Mutational analysis of a minibinder against a bacterial pyrophosphokinase

The target was bacterial 2-amino-4-hydroxy-6-hydroxymethyldihydropteridine pyrophosphokinase.

Target sequence: MVICFLGIGSNIDDRLSNLNQSIALISDDLHINFLQVSSFYESPPMYNLNLNIFLNGVIKISTSYTPFQLLSKVKKIELKMGRKESVERYENRIIDIDILCCENEIIESNELTVPHPNIKERKFVLEPWCDIDSNYIIVNENRKVKELLAMLPDSLKLRRVN

Starting binder sequence: SPEEEREERERNRARVRNYETIFEYYFDRFEEIVDEDGSEENRELLELLADAPRSGDDEGKAELFFRFLRRLIREFKEFRRERARRAEREADR

A model of the two together, with the target as the first chain:
Amino acid sequence: MVICFLGIGSNIDDRLSNLNQSIALISDDLHINFLQVSSFYESPPMYNLNLNIFLNGVIKISTSYTPFQLLSKVKKIELKMGRKESVERYENRIIDIDILCCENEIIESNELTVPHPNIKERKFVLEPWCDIDSNYIIVNENRKVKELLAMLPDSLKLRRVN
Amino acid sequence: SPEEEREERERNRARVRNYETIFEYYFDRFEEIVDEDGSEENRELLELLADAPRSGDDEGKAELFFRFLRRLIREFKEFRRERARRAEREADR
Repeated sequence: MVICFLGIGSNIDDRLSNLNQSIALISDDLHINFLQVSSFYESPPMYNLNLNIFLNGVIKISTSYTPFQLLSKVKKIELKMGRKESVERYENRIIDIDILCCENEIIESNELTVPHPNIKERKFVLEPWCDIDSNYIIVNENRKVKELLAMLPDSLKLRRVN
Repeated sequence: SPEEEREERERNRARVRNYETIFEYYFDRFEEIVDEDGSEENRELLELLADAPRSGDDEGKAELFFRFLRRLIREFKEFRRERARRAEREADR
């Protein structure tokens, strides 16, 4: 069993219900043990990309899946939850599930990069991650999650929801 | 600092509410299946799980509730596996 952290996000419909549904579907898998969930956070409403505001969280799991098997599983969950989606391009998504890291695994491939390449730039990843394991050291950064969060500018404030 | 401690308590309360939502999801699903199956043993287990302590402001009670949640998920998965095996045996006759 390997410890993994997953980022989850939703920016359409009932975002809170979508995040909780994704956690339930992940937890239902016989090869996955749900361990912890963060609080959920959203970006300020002044975001200018013409997208709806995301609600984001982080979950901690343990799994017997390899990182590639876990990727396949989370993609299937995204498809299952998104099969009712609109046809709009560059649109909001019911659910996004990102593999953030899997203990000491370092993978760089066309299909999967682990640890996730954008972790240190994303307050909406680092802030909820600090809720559940702020002292966790990301293998390719040699920094604690809380230290990476402290390096980001304070200009982007996140609002805790729920 | 007192401010940092208050902020951590609020974060922990929000996390506990997320656990409670997941618990209610599995409890409701398990209850529905047990009602259909009629198992007295599983009804007694549901009653025990329904008494799980819920507290968002006490780390010890939050950890106890988390243990109940993990047990609920495990028992639900195990119940589903057993039903699937029974259905498979019935189909093989």

Binding was never measured; all structures and effects described here were computed predictions.

1. The double mutation E7F+L69N, in binder helices 1 and 3, was expected to reduce affinity greatly. E7 had only grazed target R160, as had L69 target F34, yet the variant could not be placed reliably on the target. Exchanging a hydrophobic leucine for asparagine may have unsettled helix 3, although neither mutation was tested alone. The starting design remained the template for the next step.

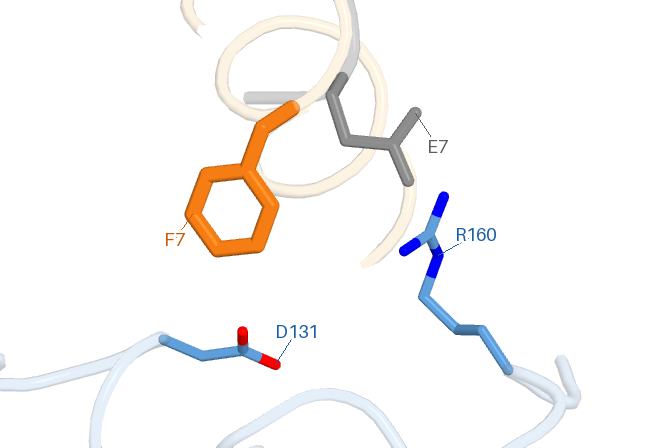
E7F overlaid on the earlier design's pose, with the old side chain in gray, the new one in orange and target D131 and R160 in blue. Dashes in these pictures mark polar contacts in a single prediction; only those that persist from model to model count as bonds in the text.

2. For K77D+R80Q, both in helix 3, a large reduction in affinity was expected, and the template was kept. Binder K77 had hydrogen-bonded to the backbone of target S27, D29 and I32 and rested against D28 and L30, while binder R80 had formed a salt bridge with D28. No dependable binding mode emerged for the variant, plausibly because the pair removed positive charge and added a carboxylate beside an acidic patch.

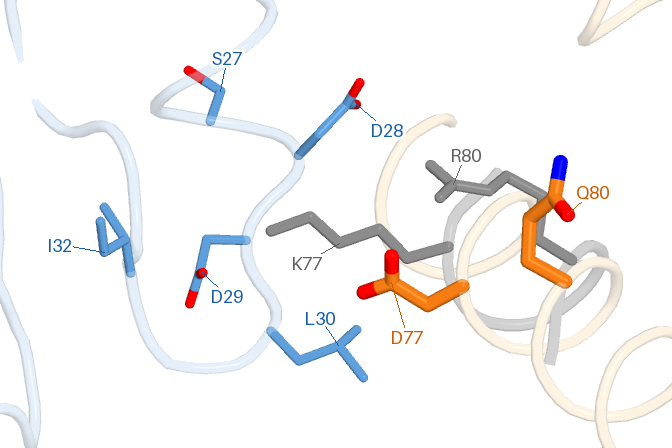
K77D+R80Q overlaid on the earlier design's pose, with target S27, D28, D29, L30 and I32.

3. N18I, in helix 1, was expected to enhance affinity greatly and gave the new template. The asparagine had hydrogen-bonded to target N162 and the S38 backbone while touching F40. Isoleucine gave up those bonds and packed against target V37, S39 and F40, and binder F66 gained contact with target Q36. This stretch of strand and loop apparently suited a branched hydrophobic side chain better than an amide, which is costly to strip of water.

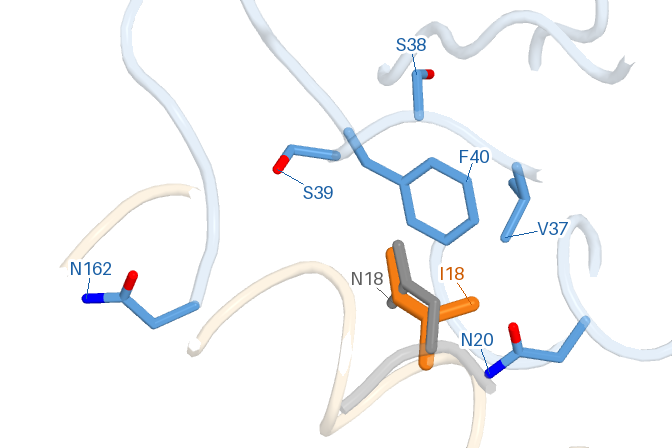
N18I among target N20, V37, S38, S39, F40 and N162.

4. With A14E, also in helix 1, affinity was expected to fall, so the mutation was dropped. Alanine had made only marginal contacts, whereas glutamate hydrogen-bonded to target S39, lay against R160 and N162, and formed a salt bridge with R160. Losses elsewhere may have outweighed these gains: binder R11 and I18 drew away from target D131 and S39, respectively, and binder Y26 lost a hydrogen bond to target D28.

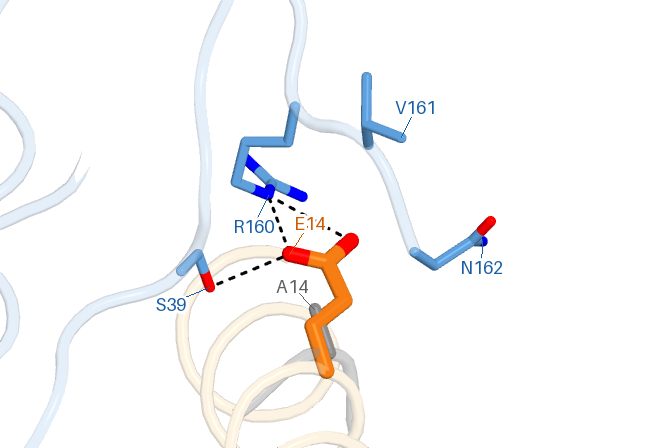
A14E beside target S39, R160, V161 and N162.

5. The helix 1 mutation R15Q was expected to reduce affinity sharply and was not retained. Glutamine preserved the arginine's hydrogen bond to the target V37 backbone and its contact with S38, but no longer reached S39. Binder F66 also parted from target L35 and Q36. The length or charge of arginine may therefore have helped to seat both helices.

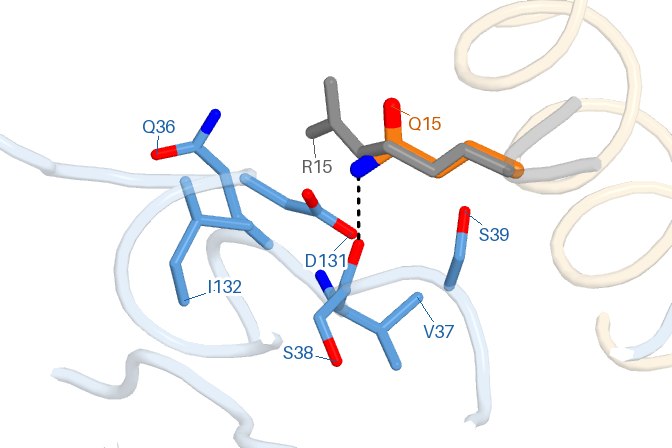
R15Q with target Q36, V37, S38, S39, D131 and I132.

6. Enhanced affinity was expected from F66L, in helix 3, which joined N18I in the template. Phenylalanine had lain against target L35 and Q36; leucine kept only Q36. However, binder L69 and R70 now packed against target F34, and R70 hydrogen-bonded to the L35 backbone. The smaller side chain seemed to let helix 3 settle onto this strand, even though binder R15 and I18 lost their contacts with target V37.

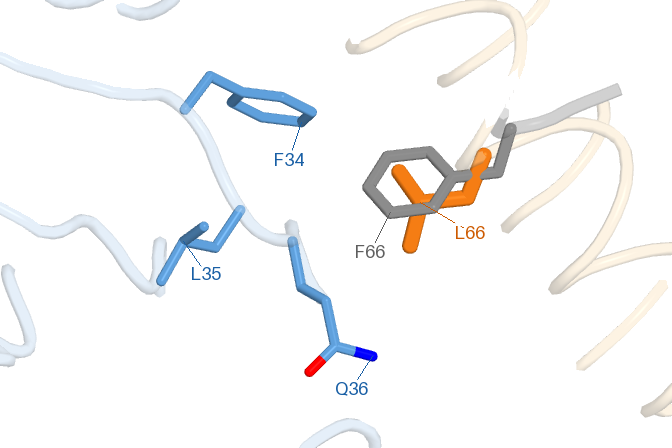
F66L next to target F34, L35 and Q36.

7. Y25F removed a hydroxyl from helix 1 and was expected to reduce affinity greatly, leaving the template unchanged. Either ring rested on target A24. Elsewhere, binder Y19 lost its hydrogen bond to the target V37 backbone, and binder R70 moved its bond from the backbone of target L35 to that of F34. The hydroxyl had no evident partner on the target, so the local contacts did not explain the result.

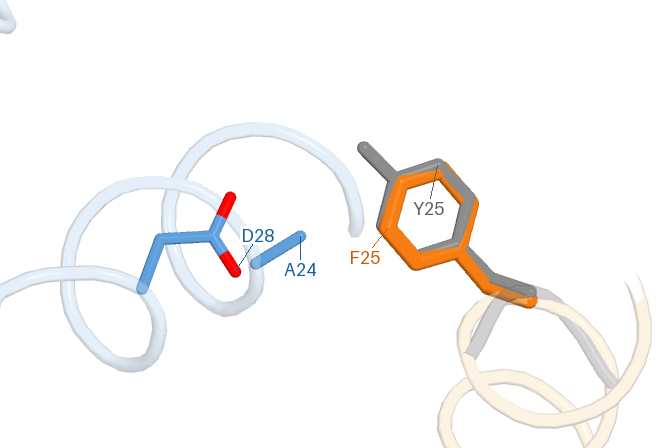
Y25F with target A24 and D28.

8. A charge reversal in helix 1, R17E, brought a large expected reduction in affinity and was discarded. Both side chains merely brushed target N162, although binder K77, far along the interface, lost its packing against target S27 and D28. Altered electrostatics may have shifted the binder, but the contacts at position 17 gave no clear cause.

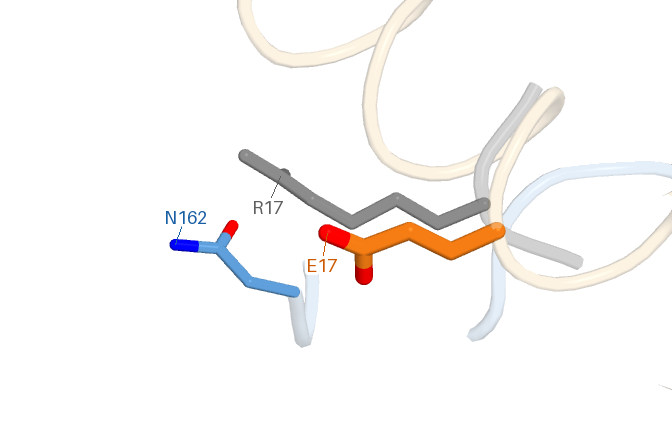
R17E near target N162.

9. Together, I22L+E75A, in helices 1 and 3, were expected to enhance affinity, and both entered the template. In the preceding template, isoleucine had packed only against target I23; leucine reached F34 as well. Binder position 75 made no lasting contact with the target in either form. A better fit to the hydrophobic patch was a plausible explanation, but a contribution from the helix-favoring alanine could not be separated.

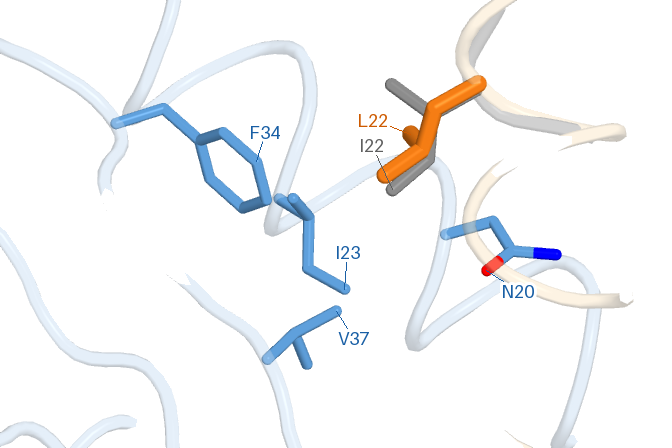
I22L among target N20, I23, F34 and V37.

10. Y25F was tried on the updated template, where it was again expected to reduce affinity greatly and was rejected. The ring stayed on target A24 and binder L22 gained contact with target N20, but binder R15 and K77 lost their packing against target S38 and S27, respectively. The same outcome in a second background suggested that the hydroxyl mattered, though its role remained unclear.

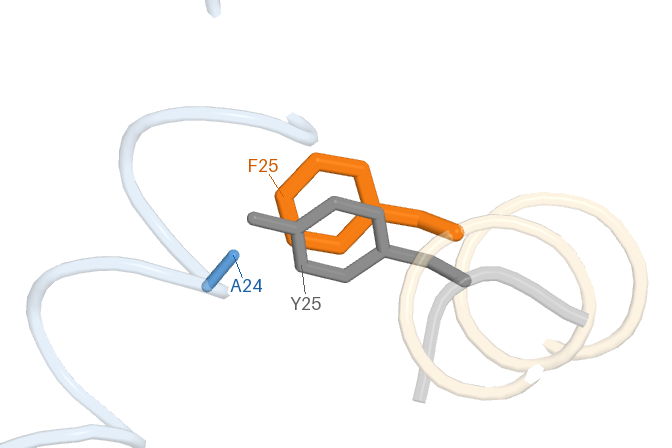
Y25F beside target A24.

11. R70Q, in helix 3, was expected to leave affinity essentially unchanged and was not adopted. Arginine had lain along target F34 and L35, whereas glutamine hydrogen-bonded to the L35 backbone, and binder Y19 gained contact with target F34. The new interactions appeared to compensate for the old.

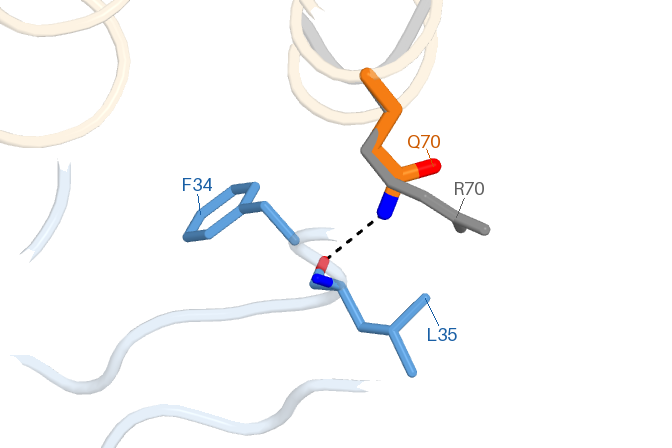
R70Q with target F34 and L35.

12. For the combination Y25F+R70Q, expected affinity fell steeply, and the template stood. Binder F25 still rested on target A24, Q70 bonded to the target L35 backbone, and Y19 again met target F34, while binder R15 lost contact with target S38. Because R70Q alone had been neutral on this template and Y25F alone strongly unfavorable, the missing hydroxyl was the likely cause.

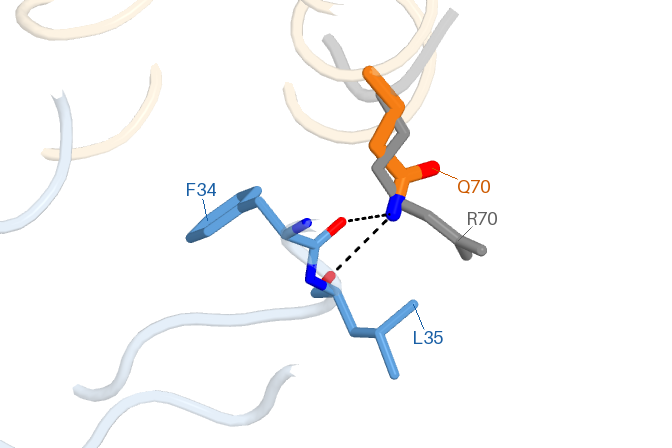
R70Q, from Y25F+R70Q, beside target F34 and L35.

13. A14E+Y25F, both in helix 1, was expected to reduce affinity greatly, and neither mutation was kept. Where alanine had simply touched target R160, glutamate added a salt bridge to it, a hydrogen bond to S39 and contact with N162. Binder F25 remained on target A24. Binder Y19 gained contact with target F34 as R70 lost it, and binder K77 no longer packed against target S27. The added polar contacts evidently did not rescue Y25F.

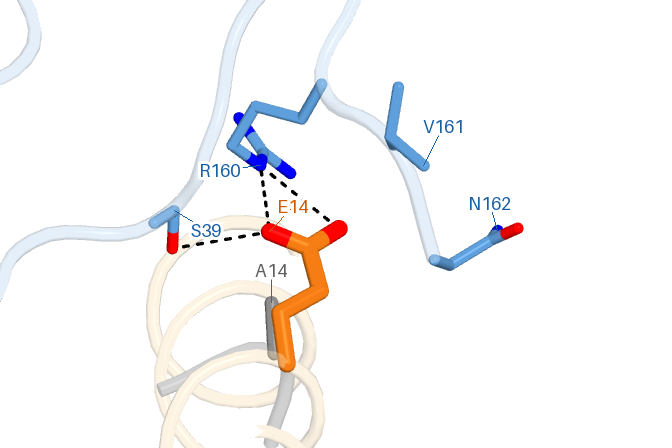
A14E, from A14E+Y25F, with target S39, R160, V161 and N162.

14. A large reduction in affinity was expected for Y26H, in helix 1, so tyrosine stayed. It had packed against target A24 and D28 while hydrogen-bonding to the A24 backbone and to D28. With histidine, the binder's position on the target became uncertain. The shorter ring probably could not reproduce this combination of reach, packing and hydrogen bonding along the target helix.

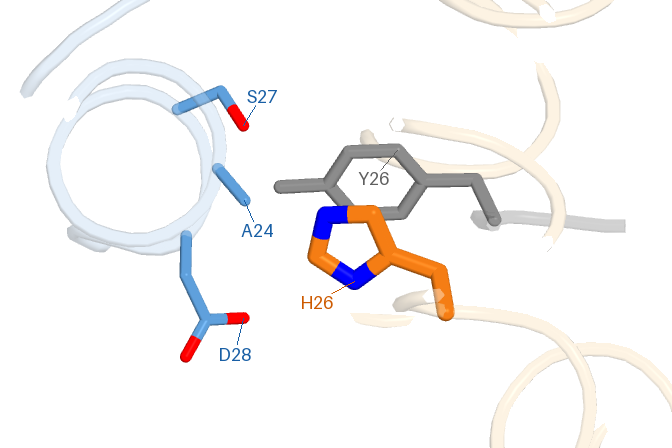
Y26H overlaid on the earlier design's pose, with target A24, S27 and D28.

15. R81F, in helix 3, made no appreciable difference to expected affinity and was not carried forward. Phenylalanine packed against target L30, a loop residue that arginine had only skimmed, and binder Y19 gained contact with target F34. Binder K77 and A14, however, lost contact with target L30 and R160, respectively, suggesting that packing had merely been redistributed.

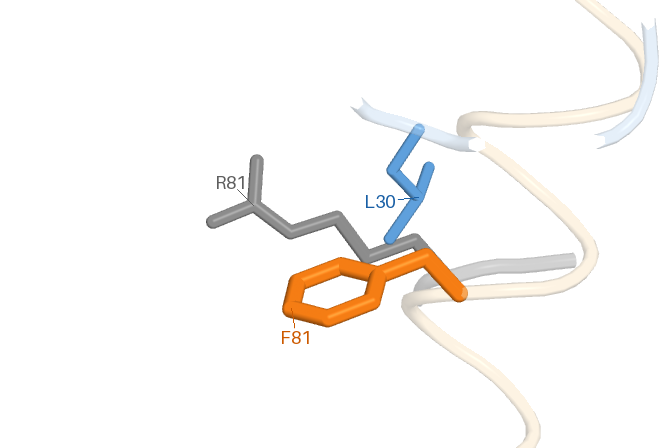
R81F next to target L30.

16. R11G removed a side chain from helix 1 and was expected to leave affinity about the same; the template was retained. Arginine had lain against target D131 and R160, with a backbone hydrogen bond to S39. Glycine scarcely reached the target, and binder A14 and R70 lost contact with target R160 and F34, respectively. Relief of the repulsion between binder R11 and target R160 may have offset these losses.

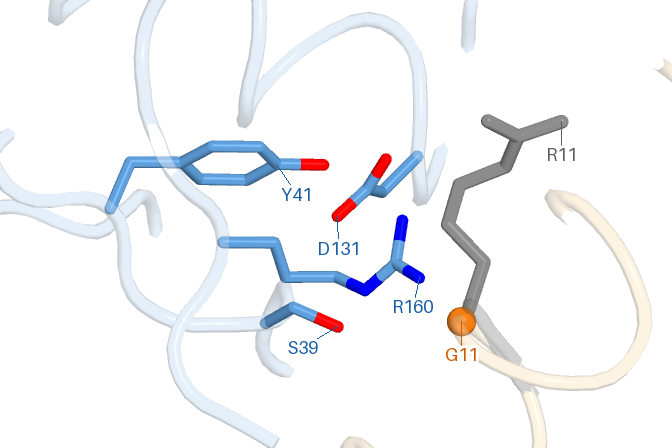
R11G with target S39, Y41, D131 and R160.

17. D37G+R80W, in helices 1 and 3, was expected to reduce affinity sharply and was set aside. Binder position 37 had no persistent target contact before or after, and tryptophan lost the arginine's faint contact with target D28. Binder R15 and K77 also ceased packing against target S38 and S27, respectively. Glycine may have weakened its helix, or the lost positive charge may have mattered; this step could not distinguish the two.

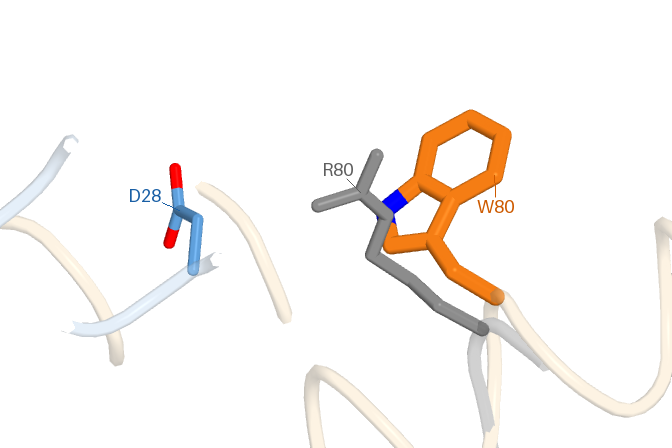
R80W near target D28.

18. Reduced affinity was expected from E63N, in helix 3, and the template was kept. Neither side chain engaged the target consistently, and the only change at the interface was the separation of binder R15 from target S38. Direct contacts thus did not explain the effect, which might have reflected asparagine's poorer tendency to form helices.

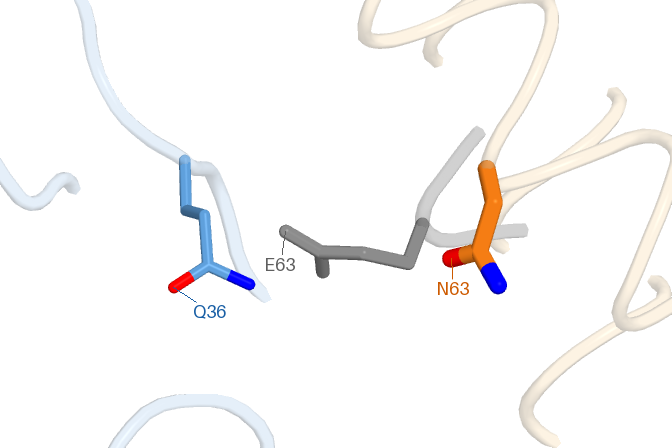
E63N near target Q36.

The best design overall was the template established in step 9, carrying N18I+I22L+F66L+E75A. Its interface was predicted with confidence, and its mutations together were expected to enhance affinity greatly over the starting design.

Final binder sequence: SPEEEREERERNRARVRIYETLFEYYFDRFEEIVDEDGSEENRELLELLADAPRSGDDEGKAELFLRFLRRLIRAFKEFRRERARRAEREADR

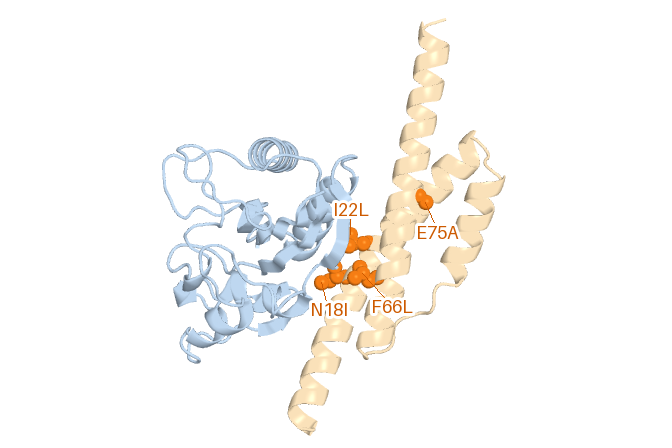
The final complex, with the target in pale blue, the binder in pale orange and the side chains that differ from the start as orange spheres.

The predictions favored a hydrophobic center built from binder helices 1 and 3. The clearest preference was for isoleucine over asparagine at position 18, against target S39 and F40. Leucine was preferred to phenylalanine at 66, where it joined binder L69, R70 and I73 around target F34. Binder L22 spanned target I23 and F34, although its benefit was seen only together with E75A.

Around this center, the predictions favored keeping tyrosines at binder positions 25 and 26, over target A24 and D28, and arginines at 15 and 17, near target S38 and N162. Basic side chains also seemed to suit the acidic region around target D28: binder R29 formed a salt bridge there and K77 bonded to the surrounding backbone, though R29 was never varied and K77 and R80 changed only in double mutants. Binder positions 11, 70 and 81 each tolerated the substitution tried.

The changes to avoid, on these predictions, were replacing either tyrosine, even conservatively, shortening R15 to glutamine, and placing glutamate at 14 or 17. Neither a new salt bridge nor extra packing guaranteed higher predicted affinity, and even a binder residue without steady target contact, such as E63, could be costly to change.